Tuning a nanobody against a Pasteurellaceae DUF7226 protein

The surface this nanobody covers on its target, a DUF7226 domain-containing protein from Pasteurellaceae, combines an N-terminal loop rich in hydrophobic and acidic side chains with a neighboring, largely helical patch. The structures are computed, and every effect on binding described here comes from calculation rather than experiment.

The target sequence: MIINFNDFNELDSTDAPQADDLHKVYTVTSLIGEEPTLSHDDQLLASKMGIVDRQVRYYKAAARILGFLDSKDCLTRAGRDLLSSQGDFMDTIVTAFQYSNIGVCWCTYYQVSSVLDVPLEITEVIKFLNYAFGANLSDSTKKRRAKTLIKWVNEYSQHIRTR

The starting nanobody: EVQLVESGGGQVETGGSLRLSCQASGSLDDLQLMAWFRQRPGKEREFVATIFILDDKKTYGSSVKGRFTISRDNAKSTVYLQMNSLKPEDTAVYYCYAKGPGGQSWGQGTQVTVSS

Residues are numbered sequentially along each chain, without an antibody numbering scheme. At the start, the binder's framework lies along the target's M1, I3, F5 and F8, its CDR2 reaches L11, D12, D15 and N101, and its CDR1 and CDR3 meet the target's Y99. Mutations always refer to the binder. Each variant is built on and compared with the reference, the best design so far.

The first variant is F52L+Y97N. In CDR2, F52 nestles among the target's F8, L11, N101, V104 and C105, while Y97 in CDR3 rests on the target's I3. The variant is expected to be a much weaker binder. It has no reliable placement on the target, so its contacts cannot be read. Leucine may underfill the space of the phenyl ring, and asparagine is a polar partner for an isoleucine.

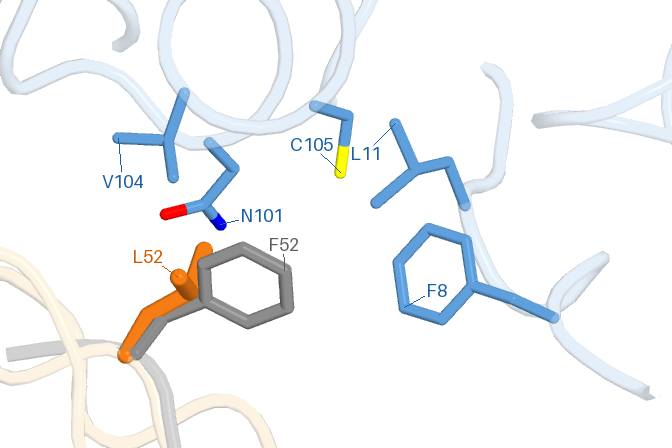
F52L overlaid on the reference pose by target F8, L11 and V104, with the old side chain gray, the new one orange and target residues blue. In every panel, a dashed line is a polar contact in that particular model; only those that persist from model to model count as bonds in the text.

L33Y+F52I+K57D changes the same phenylalanine, along with L33, which touches the target's V104, and K57, which lies against the target's L11 and forms salt bridges with its D12 and D15. The predicted loss is large, and the binding position becomes uncertain. An aspartate facing two target aspartates would turn attraction into repulsion, though either hydrophobic replacement could also fit poorly.

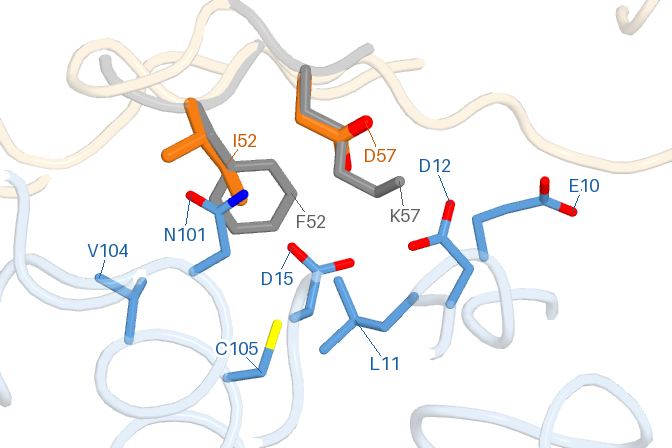
K57D and F52I overlaid on the reference pose, with target L11, D12, D15 and V104.

In L33F+K57R+T59Y, the binder's contacts with target V104 and the aspartate pair change again, together with T59, which sits against target F8 and E10. This variant is predicted to bind far more weakly, with no dependable pose. Arginine keeps the positive charge, so charge alone appears insufficient. All three side chains grow, and crowding is a plausible cause.

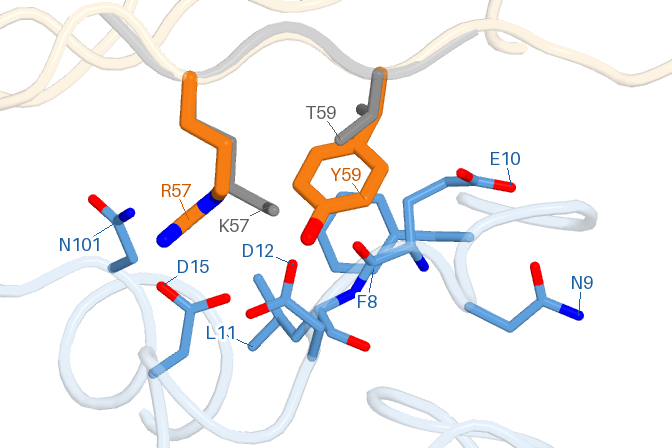
K57R and T59Y overlaid on the reference pose, near target F8, E10, D12 and D15.

D30E+K99D+P101K turns to CDR1 and CDR3. The binder's D30 makes a backbone hydrogen bond with target Y99, its P101 leans on that tyrosine, and its K99 grazes target V104, T108 and V112. The modelled interaction gets much weaker, and no convincing complex emerges. Aspartate may be poorly suited to those uncharged neighbors, and removing proline may loosen CDR3.

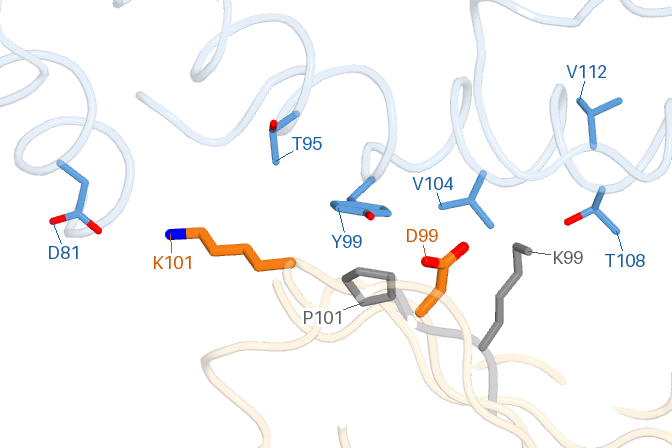
K99D and P101K, with target Y99, V104, T108 and V112.

F52V+L54N alters two hydrophobic CDR2 residues: F52 in its cluster around target L11 and V104, and L54, which covers target G67 and S100. The result is a large predicted loss, with the nanobody's position unresolved. Both mutations remove nonpolar surface, which probably leaves the loop less to grip with.

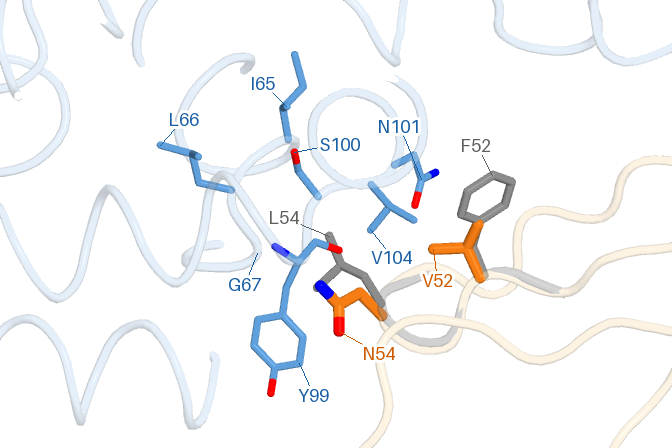
F52V and L54N overlaid on the reference pose, beside target G67, S100, N101 and V104.

F52G+P101L removes the side chain that fills that cluster and replaces the proline beside target Y99. The variant is predicted to bind far worse and finds no trustworthy pose. Glycine would leave a cavity, and both mutations free the backbone, which could make the loops harder to order.

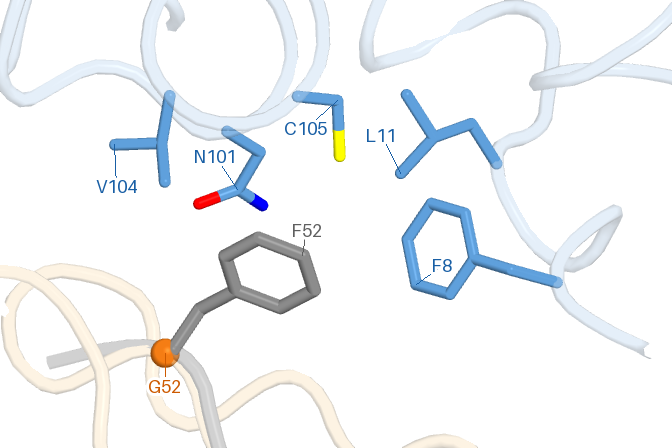
F52G overlaid on the reference pose, among target F8, L11, N101, V104 and C105.

With T59D+Y97T, the binder gives up the threonine next to target F8 and E10 and the tyrosine on target I3. A much weaker binder is expected, and its orientation is unclear. The aspartate would bring negative charge close to E10, a likely penalty, although the effect of the smaller, polar threonine at 97 cannot be separated from it.

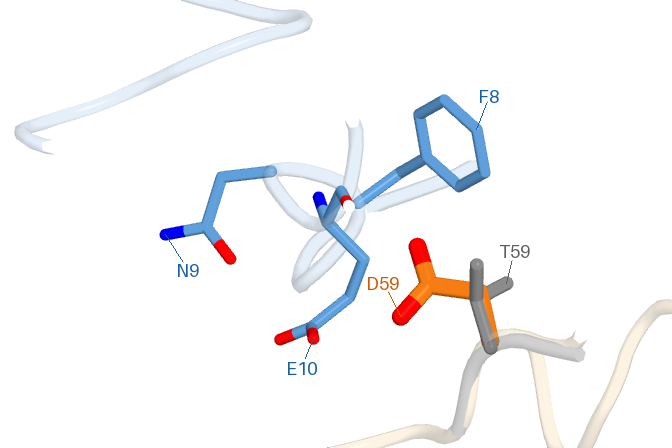
T59D overlaid on the reference pose, next to target F8, N9 and E10.

F52M+P101R exchanges the ring that spans target F8 to C105 and the proline on target Y99 for long, flexible side chains. The modelled interaction again gets far weaker, without a credible pose. Methionine is hydrophobic but lacks a flat ring, so shape may matter at binder position 52. The lost proline could equally be responsible.

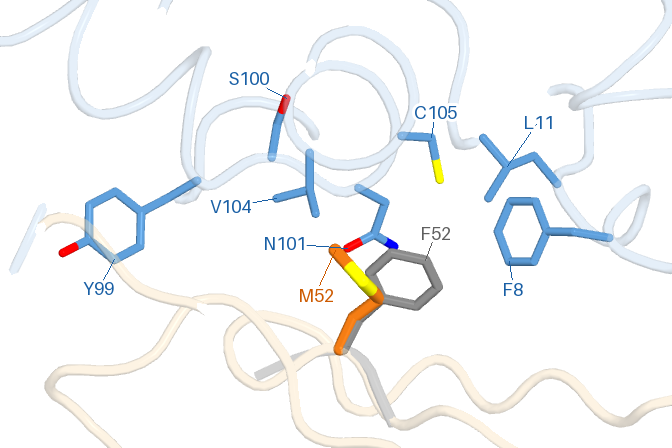
F52M overlaid on the reference pose, with target F8, L11, N101, V104 and C105.

Q32A+K99V shortens two side chains. The binder's Q32 hydrogen-bonds to the backbone of target Q98 and touches target Y99 and V104, while its K99 only skims target V104, T108 and V112. This variant is predicted to bind much more tightly and becomes the reference. A32 gives up the hydrogen bond but keeps the other contacts, and V99 settles against target V104. Compact nonpolar groups probably suit this patch better than long polar ones, especially a lysine with no acidic partner. How the two mutations share the gain is unknown.

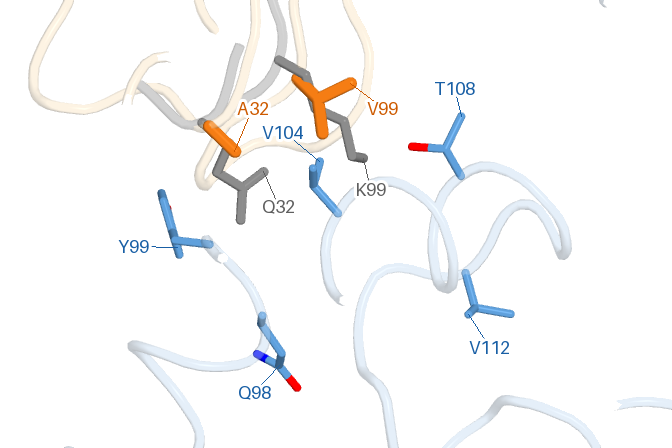
Q32A and K99V, with target Q98, Y99, V104, T108 and V112.

D30S+Q104E changes two peripheral residues. In the new reference, the binder's D30 only brushes target Y99, and its Q104 does the same to target Q111. Predicted binding is essentially unchanged, so neither mutation is kept. S30 remains marginal and E104 makes no lasting contact, consistent with little depending on these side chains in this design.

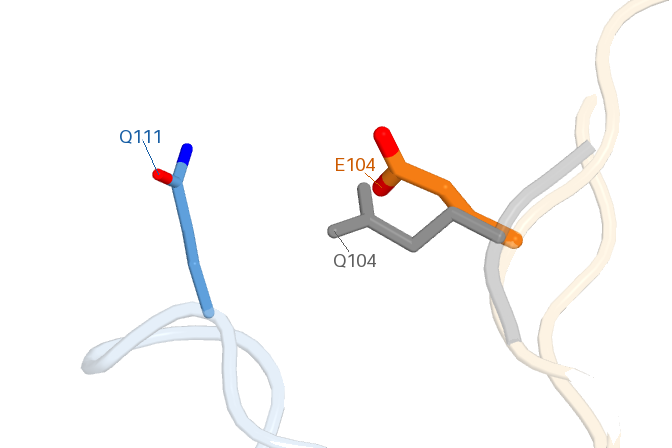
Q104E, shown with target Q111.

D30H+I53V+G100K involves all three CDRs. The binder's D30 and G100 lightly touch target Y99, and its I53 has no persistent contact. The variant is expected to be a stronger binder, and all three mutations carry forward. H30 makes a backbone hydrogen bond with target Y99, and the binder's P101 gains a contact with target Q98. Neither V53 nor K100 engages the target steadily, so part of the benefit may come from how the loops sit.

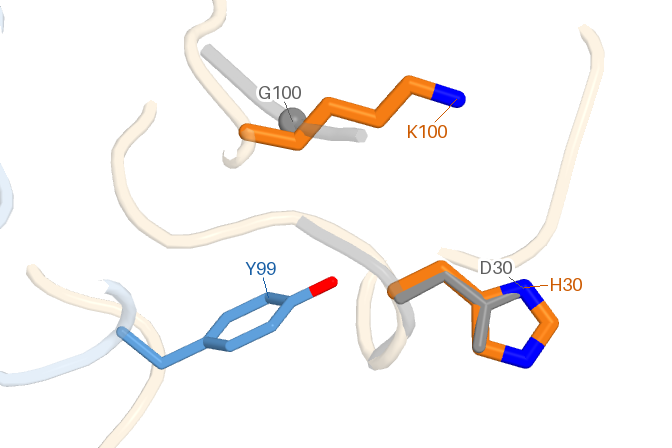
D30H and G100K, shown with target Y99.

In L31S+Y97V, the outgoing leucine is in faint contact with target Y99, and the outgoing tyrosine by now only skirts target F5 and T108. There is a predicted gain, making this the reference. S31 and V97 themselves just graze target Y99 and I3, respectively, but their surroundings shift. The binder's K100 now lies on target Y99, and its P101 reaches target C107 and S113. Meanwhile H30 loses its hydrogen bond, E44 leaves target I2, and R45 loses a backbone hydrogen bond to target N4. Removing bulk may let CDR3 settle closer to the helical patch, outweighing those losses.

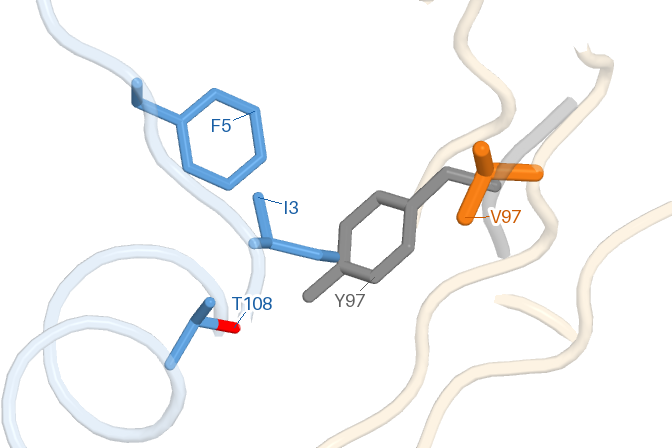
Y97V, with target I3, F5 and T108.

K57V+G102L replaces the lysine that bridges to target D12 and D15, and a CDR3 glycine whose backbone hydrogen-bonds to that of target V112. The variant is predicted to bind far worse, with no well-defined pose, and is set aside. Valine cannot form salt bridges, and leucine may disfavor the backbone shape that glycine allows.

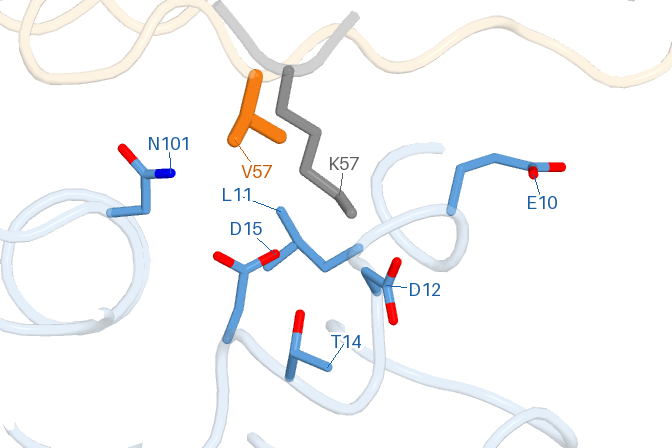
K57V, beside target L11, D12 and D15.

L33H+D55E+Q104L touches three parts of the interface. The binder's L33 rests on target V104, and its D55 hydrogen-bonds to target N101 despite the like charge of nearby target D15. Its Q104 now lies on target I3 and hydrogen-bonds to the backbone of target M1. The modelled interaction gets much weaker, and the placement is unreliable. Histidine adds polarity at a hydrophobic contact, glutamate may overreach N101, and leucine cannot make a side-chain hydrogen bond. Any of these could contribute.

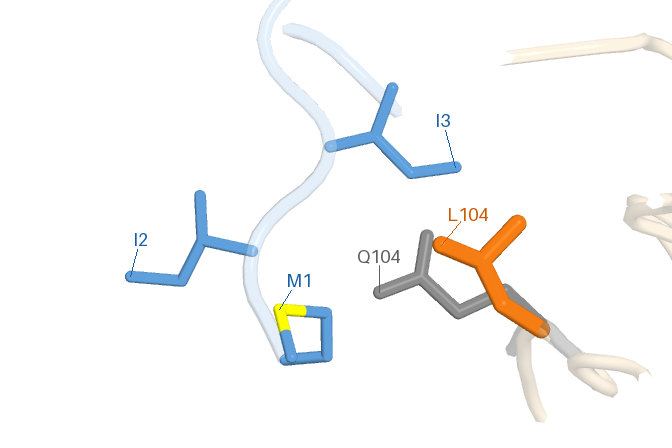
Q104L overlaid on the reference pose, with target M1, I2 and I3.

T50I+K100Y changes a CDR2 threonine at the fringe of target F5 and F8, and the lysine lying on target Y99. The variant is predicted to bind about as well as the reference, which stays in place. I50 makes fuller contact with both phenylalanines, and the binder's Y100 keeps the contact with target Y99. The contacts do not explain why the added packing brings no net gain.

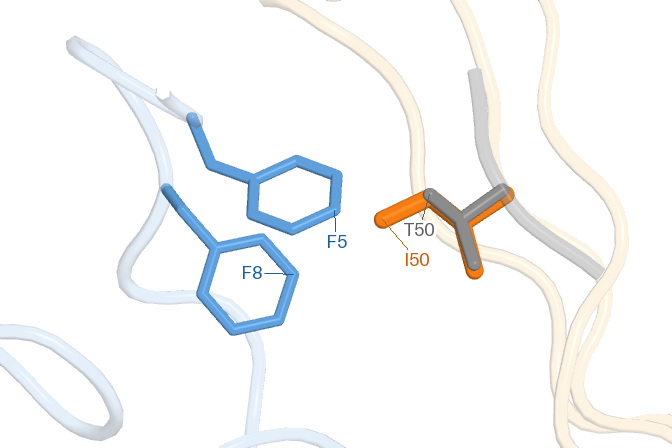
T50I, next to target F5 and F8.

V99L+G102L enlarges two CDR3 residues. The binder's V99 now has only light contact with target I3, V104 and T108, and its G102 holds the backbone hydrogen bond to target V112. This variant is predicted to bind more weakly and is not kept. L99 presses on target T108, but L102 loses the hydrogen bond and merely brushes target S113. The binder's P101 parts from target C107 and S113, and its L54 from target S100, suggesting that the added bulk displaces the loops. Since a pose survives here with G102L, K57V probably contributed to the larger predicted loss of K57V+G102L.

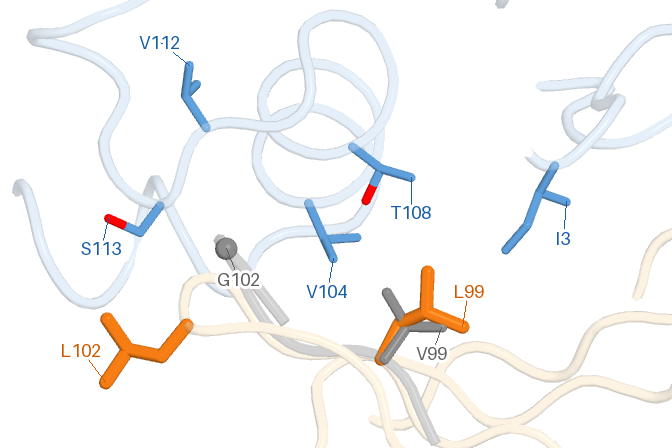
V99L and G102L, with target I3, V104, T108, V112 and S113.

The best design overall carries D30H+L31S+Q32A+I53V+Y97V+K99V+G100K. It is predicted to bind far better than the starting nanobody, and its interface is modelled with confidence.

Its sequence: EVQLVESGGGQVETGGSLRLSCQASGSLDHSALMAWFRQRPGKEREFVATIFVLDDKKTYGSSVKGRFTISRDNAKSTVYLQMNSLKPEDTAVYYCVAVKPGGQSWGQGTQVTVSS

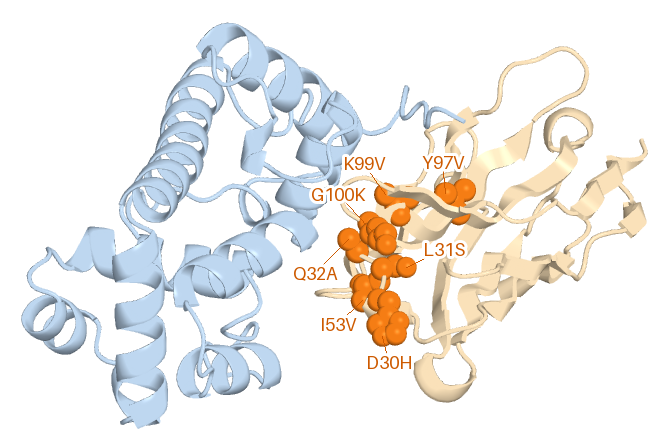
The whole final complex, with the target pale blue, the binder pale orange and side chains that differ from the start as orange spheres.

Against this target, the predictions favor a binder that preserves its CDR2 contacts: an aromatic F52 among target F8, L11 and V104, a hydrophobic L54, D55 paired with target N101, and K57 facing target D12 and D15. The framework's F37, F47 and W106 cover the target's hydrophobic N-terminal residues, and its K65 pairs with target E10. Around the helical patch, the predictions favor compact nonpolar residues at binder positions 32, 97 and 99, leucine at 33, and a P101 and G102 that let CDR3 lie against target Y99, C107, V112 and S113. Binder positions 30, 50 and 100 appear more tolerant.

The predictions argue against replacing binder F52, K57 or P101, placing new negative charge near the target's acidic loop, and adding bulk at binder positions 33, 59 and 102. Because every variant combines mutations, these preferences are inferences from patterns, and whether any of the designs really binds remains unknown.